The target is a type II toxin-antitoxin system RelE family toxin from Desulfovibrionaceae.

Target sequence: MVRIEILKKAHRQLGKLPAAESDAIDDAIDALPSWPNCRNVKKLTDRAGYRLRAGAYRVFFQVEDGKVVITEVKKRNERTY

Starting antibody Fv, numbered sequentially along each chain: VH: QVQLQQSGTELMRPGASVKISCKAFGYNFTNSFMNWMKQRPGQGLDWIGYIIPRLGIPTNNRKFKGKATLTVDRSSSTAYMELSSLTSEDSAVYYCARRPNGQRYFRYWGQGTLVTVSA VL: DIVLTQSPTYLAVSLGQRATISCRASESDSEYLERRLHWYQQKPGQPPKLLIYRASELASGIPARFSGSGSRTDFTLTINPVETDDVATYYCQQNVHGQVTFGSGTKLEIK

This is the structural model for those sequences.
């Protein structure tokens, strides 16, 4: 069973979001134990790790032996509105 | 309206296995997390784990690894929990509880299933 | 894992008075535990019933005499005024990273 660990930086980033958005991201993270059978995941090209798309947000994570480690949560970049 | 109906009381012998059910009504079964809790008589609640019905993939509390197996049947909107190698420590009321997407708390609970393991 | 310790274990309160129940978390690394801490009421032979979610939000159908507060590692459920229907056991619960723990429980009685 794959465990989930959220690093302090990611916790702080989640805490700055509206509760509903943070809860939706938590749901997407809770689905990561199905890795590698996960939707909305891509391997990063310029550094180690992966990112999960959760609505308007990207969740960055690494896979270590026996766990998924959530490193950052950032809003997707948009050029214009 | 959301309703969870659990299977009835189980009287079991040590070493046996038991499978209890939780049938869901009144919501889209695949759009939530189904959780299971254990409560021994006069005691608090232990979280067993959850299963994601759309994926059929469980996440178990380490305390229940190898003890509890969580599955779903999407066609009947039913979640199952199987307890193996029963001992007297498994005598408890077991609850299923729905966690809706986007919520981190349990608003909807089954009525509970009593499992009694006699010596 | 986060351990939730409730106090007191047993609480006897006169009808019409204020009851105060505490829940303390073992870890403070979740500055956001307020959004992940919830309160339930359980009467004998019944499943738990949601009272308060995200530390302070009143659940639908719950009387306004129930309230929740707290931050970081220290949380409080307040019942004011206490009524006979409130005789029950109360649990706090957290849901962080797909892990769920419940508090040790507080049994409320009318004296």

All structures and binding outcomes described here are computed predictions, not measurements.

## Candidate 1: heavy 102, light 97

Heavy G102->N changes a CDR-H3 residue whose backbone hydrogen-bonds to target D27. Light H97->A removes a CDR-L3 histidine that packs on target I6 and hydrogen-bonds to H11.

Predicted binding is better than that of the starting design, making this the parent sequence. Heavy N102 keeps the backbone bond and adds packing on target A24, while light A97 sits against I4 and I6. A small nonpolar group may suit those isoleucines, though either mutation could explain the gain.

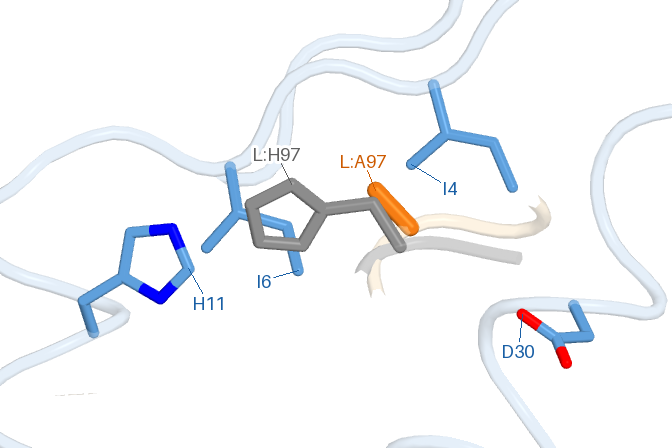
Light H97->A near target I4, I6 and H11, with the old side chain gray, the new one orange and target residues blue. The close-ups each come from a single predicted structure, whose polar contacts are dashed; the text follows the consensus of the predictions, so the two can differ.

## Candidate 2: heavy 33, light 32

Heavy F33->Y alters a CDR-H1 ring resting on target D30, and light Y32->R replaces a CDR-L1 ring resting on H11.

With both applied, predicted binding goes down sharply. Heavy Y33 hydrogen-bonds to the target D27 backbone and light R32 forms a salt bridge with D26, but heavy Y50 and light G98 lose their hydrogen bonds to D30. The new polar contacts may come at the expense of the surrounding fit.

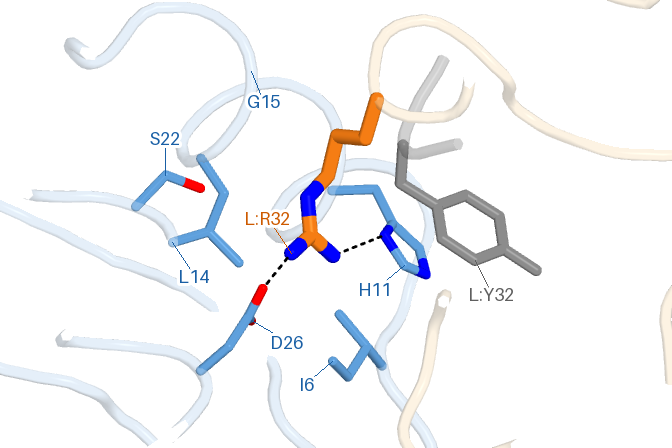
Light Y32->R near target H11, L14 and D26.

## Candidate 3: heavy 99 and 104

Heavy R99->Y and R104->Y replace CDR-H3 arginines that form salt bridges with target D27 and D30.

Modelled association seems to deteriorate badly, and no reliable pose emerges. Target D23, D26, D27 and D30 form an acidic stripe along a helix, and neutral tyrosines probably cannot replace the positive charge facing it.

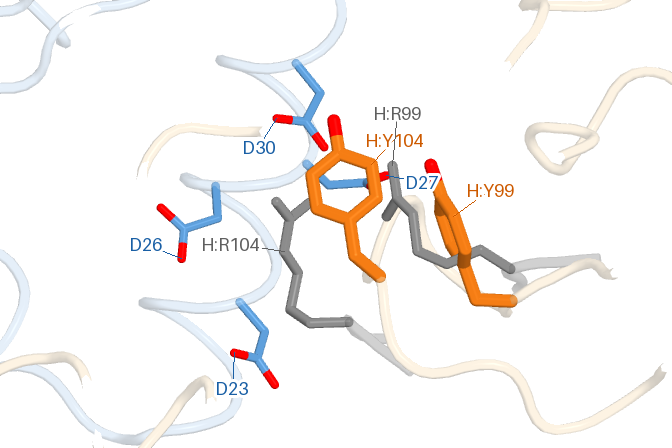
Heavy R99->Y and R104->Y laid onto the parent pose, near target D23, D26, D27 and D30.

## Candidate 4: heavy 50 and 59

In CDR-H2, heavy Y50->E removes a hydrogen bond donor to the target D30 backbone, and heavy T59->D changes a residue grazing P33.

The predicted complex is much weaker, with the binder's placement uncertain. Added carboxylates near an acidic helix are a plausible source of repulsion.

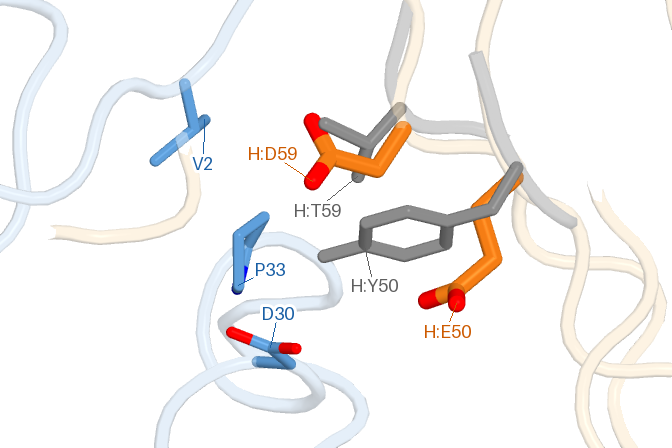
Heavy Y50->E and T59->D laid onto the parent pose, near target D30 and P33.

## Candidate 5: heavy 55, light 31 and 32

Heavy L55->I changes a CDR-H2 residue brushing target S34 and N37. Light E31->S removes a salt bridge to target R12, and light Y32->G removes the ring against H11.

These mutations strongly disfavor predicted binding and leave no dependable pose. Stripping CDR-L1 of both a charge pair and aromatic packing is the likely cost.

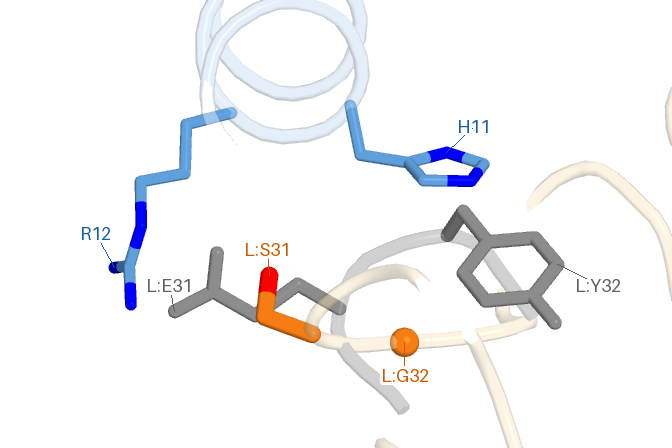
Light E31->S and Y32->G laid onto the parent pose, near target H11 and R12.

## Candidate 6: heavy 99 and 103, light 36

Heavy R99->K changes a partner of target D27 and D30, and heavy Q103->R a CDR-H3 residue with no stable contact. Light R36->K changes a CDR-L1 partner of D26.

Carrying these, the binder is expected to attach more firmly, and it becomes the parent sequence. Light K36 bridges target D23 and D26 and hydrogen-bonds to S22, while light Y32 gains packing on I6. Heavy K99 keeps only D27, and heavy R103 skims D23 and D27. Lysine's compact tip may fit better at light 36, and the extra positive charge may also help.

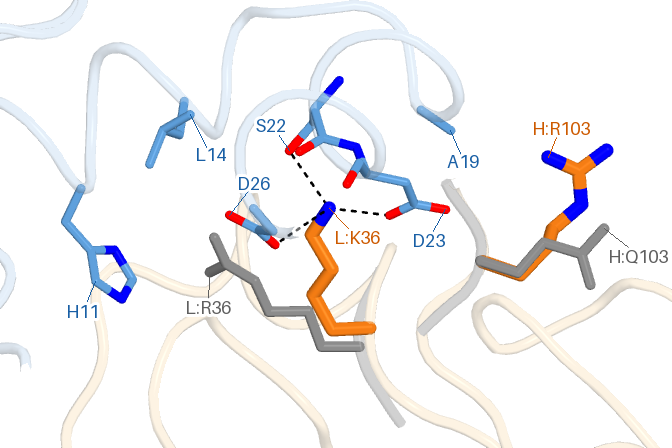
Light R36->K and heavy Q103->R near target S22, D23 and D26.

## Candidate 7: heavy 33 and 55

Heavy F33->Y adds a hydroxyl to the ring on target D30, and heavy L55->D puts an acid where leucine grazes S34.

Predicted binding is far worse than that of the parent sequence. Heavy Y33 still packs on target D30, and heavy D55 finds no lasting partner. Such small contact changes do not explain the drop.

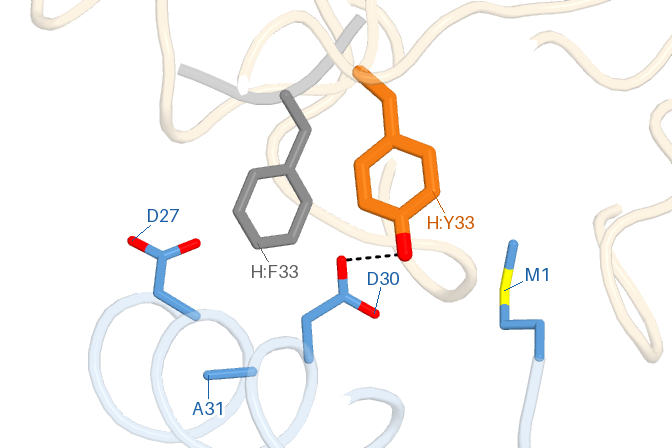
Heavy F33->Y near target D27, D30 and A31.

## Candidate 8: heavy 107, light 98

Heavy R107->D reverses a CDR-H3 charge with no regular target contact. Light G98->A adds a methyl to a CDR-L3 residue whose backbone hydrogen-bonds to target D30.

Predicted binding stays about flat, so neither is kept. Light A98 retains the bond and touches target I4, heavy F33 gains packing on D27, and heavy D107 stays out of contact. The mutations may be individually mild or may cancel out.

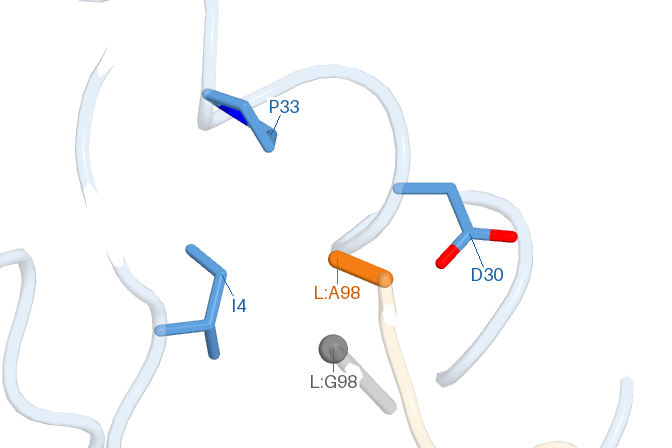
Light G98->A near target I4, D30 and P33.

## Candidate 9: heavy 104, light 29

Heavy R104->V removes salt bridges to target D26, D27 and D30. Light D29->R reverses a CDR-L1 charge at the fringe of target K8.

Modelled association seems to deteriorate severely, without a trustworthy pose. Valine offers neither arginine's reach nor its charge, and light R29 may also repel target K8.

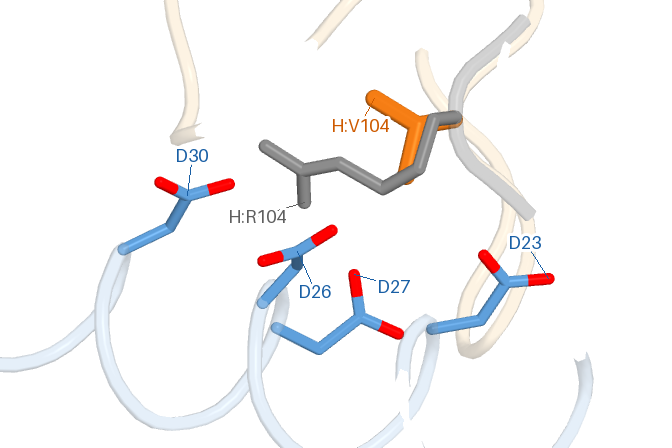
Heavy R104->V near target D23, D26, D27 and D30.

## Candidate 10: light 36 and 98

Light K36->R restores arginine where lysine engages target S22, D23 and D26. Light G98->A again modifies the backbone partner of D30.

The predicted complex is weaker. Light R36 holds only target D26, although light R35 picks up S22 and light A98 keeps its backbone bond. Since alanine is tolerated in candidate 8, losing the lysine is the likelier cause.

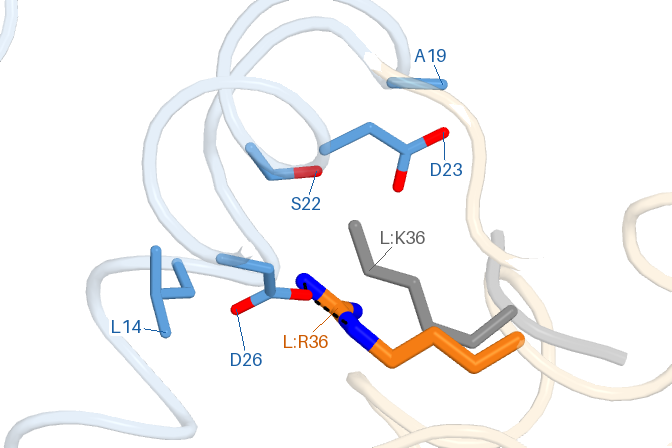
Light K36->R near target S22, D23 and D26.

## Candidate 11: heavy 57, light 98

Heavy I57->L reshapes a CDR-H2 side chain resting on target S34, alongside light G98->A next to D30.

Together they favor predicted binding, and both enter the parent sequence. Light A98 keeps its hydrogen bond and packs on target D30 and P33, while heavy L57 only brushes S34 and N37. The methyl may fill a small gap, but it brings no overall gain in candidates 8 and 10, so its value may depend on context.

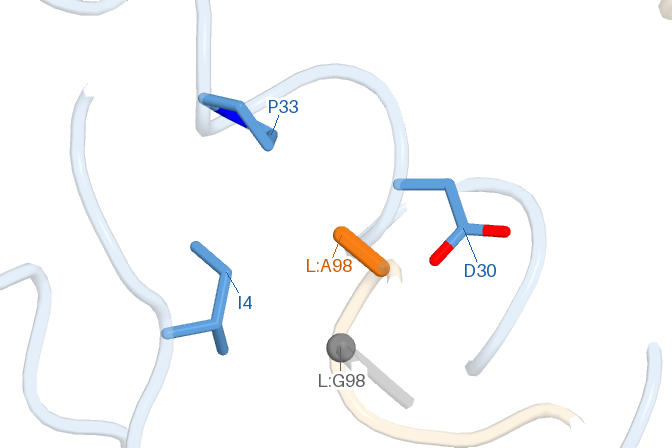
Light G98->A near target I4, D30 and P33.

## Candidate 12: heavy 102, light 35

Heavy N102->R changes the residue touching target A24 and D27. Light R35->L replaces a CDR-L1 arginine that hydrogen-bonds to the backbone of target L14, G15 and L17 and packs on A19.

The binder is expected to attach much less firmly. Heavy R102 preserves the old contacts, but light L35 merely grazes target S22, and light Y32 and L33 lose packing on I6 and H11, respectively. Arginine probably caps exposed carbonyls where the target helix ends, which leucine cannot do.

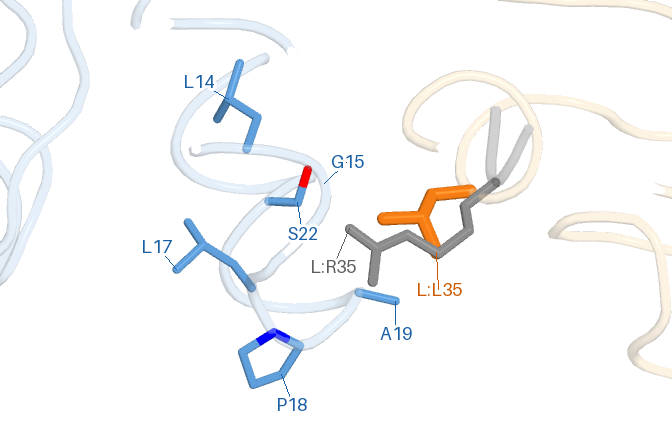
Light R35->L near target L14, G15, L17 and S22.

## Candidate 13: heavy 56, light 35

Heavy G56->D adds an acid at a CDR-H2 position without persistent contacts. Light R35->E reverses the charge facing the target L14, G15 and L17 backbone.

Predicted binding is far worse than the parent's, and the pose is unresolved. Glutamate cannot donate hydrogen bonds to carbonyls, consistent with the proposed capping role.

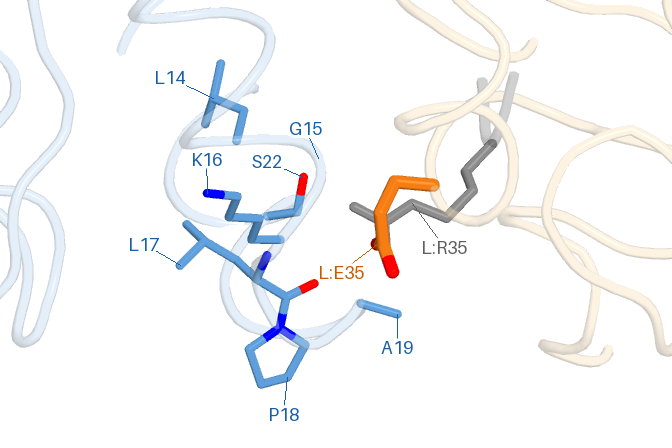
Light R35->E near target L14, G15 and L17.

## Candidate 14: heavy 33 and 107, light 35

Heavy F33->Y alters the ring on target D30, heavy R107->D changes a noncontacting residue, and light R35->E replaces the partner of the L14, G15 and L17 backbone.

Predicted binding goes down steeply, with no convincing pose. Losing light R35 is a likely cause, though every candidate with heavy Y33 also fares poorly.

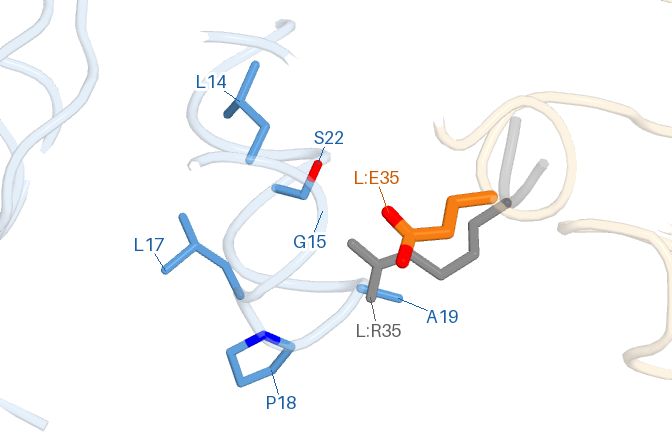
Light R35->E laid onto the parent pose, near target L14, G15 and L17.

## Candidate 15: heavy 33 and 99

Heavy F33->N removes the ring on target D30, and heavy K99->N removes the salt bridge to D27.

Modelled association seems to deteriorate greatly, and the binder cannot be placed reliably. Short, neutral asparagines probably supply neither the packing nor the charge this helix favors.

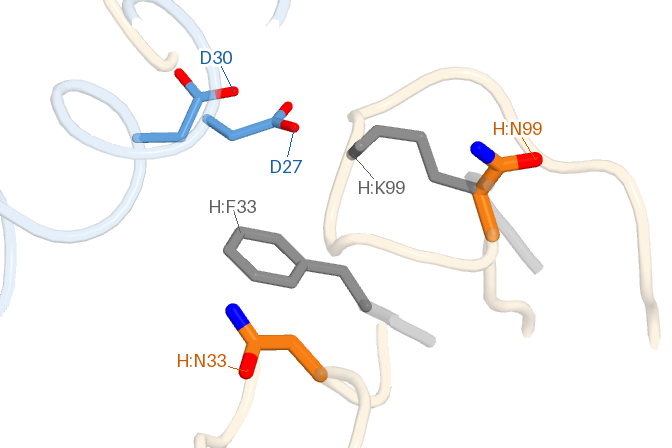
Heavy F33->N and K99->N near target D27 and D30.

## Candidate 16: heavy 57 and 104

Heavy L57->I restores isoleucine beside target S34 and N37. Heavy R104->Y replaces the arginine lying across D23 and D26 and pairing with D27 and D30.

The predicted complex is much weaker. Heavy I57 packs on target S34 and heavy Y104 on D26, but the arginine's salt bridges vanish. Heavy Y50 and light Y32 lose packing, and heavy R54 nears the like-charged target R39. Earlier parents accommodate isoleucine, which points to the lost arginine.

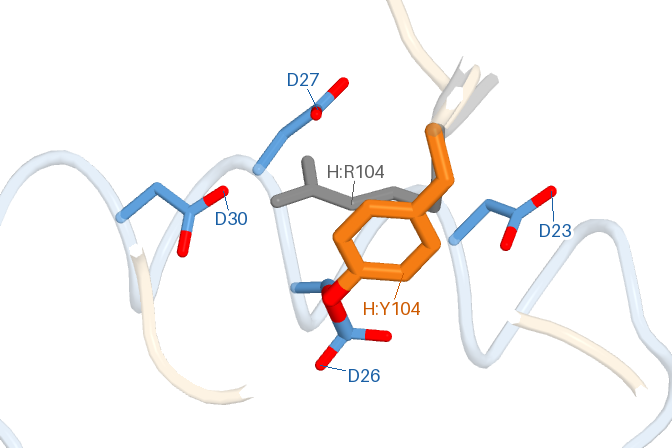
Heavy R104->Y near target D23, D26, D27 and D30.

## Candidate 17: heavy 57 and 100, light 98

Heavy L57->Q changes the residue skimming target S34 and N37, and heavy P100->G a CDR-H3 proline grazing D27. Light A98->G removes the methyl against D30 and P33.

The combination strongly disfavors predicted binding. Heavy Q57 packs on target S34 and light G98 keeps its backbone bond, but heavy G100 loses contact. Light D1 also loses a salt bridge to target R3, and light L33 its packing on H11. Glycines may loosen the loops as well as removing packing.

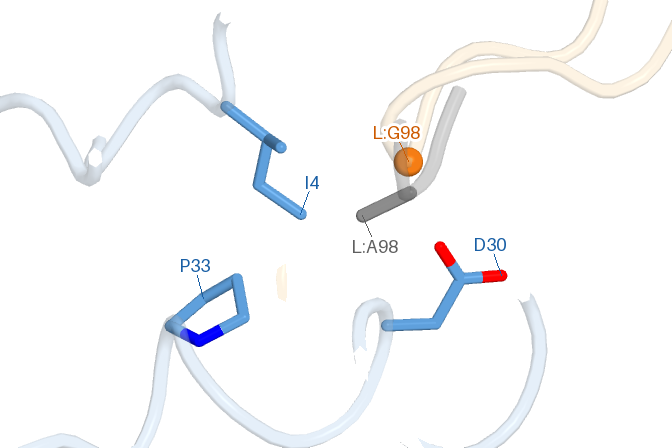
Light A98->G near target I4, D30 and P33.

## Candidate 18: heavy 104, light 30 and 36

Heavy R104->Y replaces the partner of target D27 and D30, and light S30->P changes a CDR-L1 residue brushing H11. Light K36->R swaps the lysine engaging S22, D23 and D26.

The binder is expected to attach far less firmly, and no credible pose emerges. Disturbing both chains' hold on the acidic stripe is the probable reason, and proline may also distort CDR-L1.

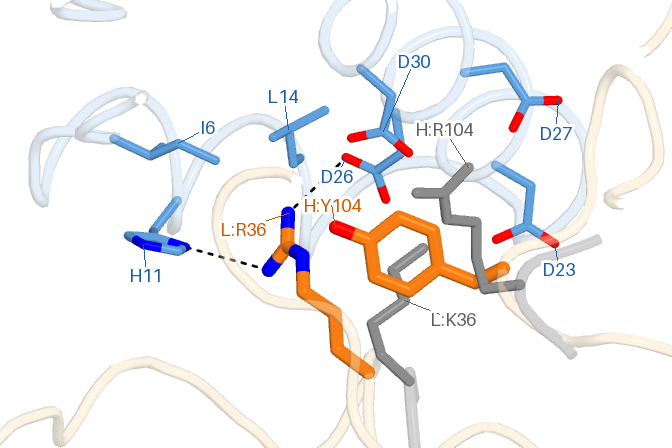
Heavy R104->Y and light K36->R laid onto the parent pose, near target D23, D26, D27 and D30.

## What the target wants

Candidate 11 is the best overall, with predicted binding far better than the start. It carries heavy I57->L, R99->K, G102->N and Q103->R, plus light R36->K, H97->A and G98->A.

Final sequence: VH: QVQLQQSGTELMRPGASVKISCKAFGYNFTNSFMNWMKQRPGQGLDWIGYIIPRLGLPTNNRKFKGKATLTVDRSSSTAYMELSSLTSEDSAVYYCARKPNNRRYFRYWGQGTLVTVSA VL: DIVLTQSPTYLAVSLGQRATISCRASESDSEYLERKLHWYQQKPGQPPKLLIYRASELASGIPARFSGSGSRTDFTLTINPVETDDVATYYCQQNVAAQVTFGSGTKLEIK

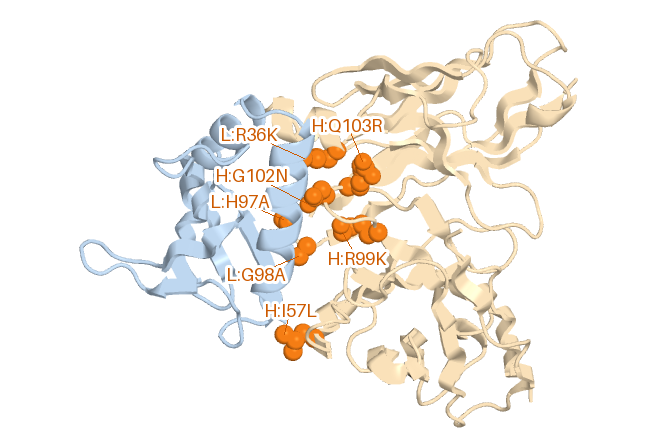
The whole final complex, with the target pale blue, the binder pale orange and side chains that differ from the start as orange spheres.

The predictions favor long, positive side chains along the target's acidic helix: heavy R104 at D27 and D30, heavy K99 at D27, light R54 at D23, and lysine rather than arginine at light 36 for S22, D23 and D26. They also favor light R35 as a hydrogen bond donor to the backbone of target L14, G15 and L17.

Around these charges, the favored design places aromatic rings: heavy F33 and Y50 on target D30, and light Y32 on I6, H11, L14 and D26. Small alanines at light 97 and 98 fit against target I4, I6, D30 and P33.

The predictions argue against neutral replacements at heavy 99 or 104, losing light R35 or Y32, tyrosine at heavy 33, and new acids in CDR-H2. Because every candidate combines mutations, these preferences are inferences, best supported where a pattern recurs, as at heavy 104 and light 35.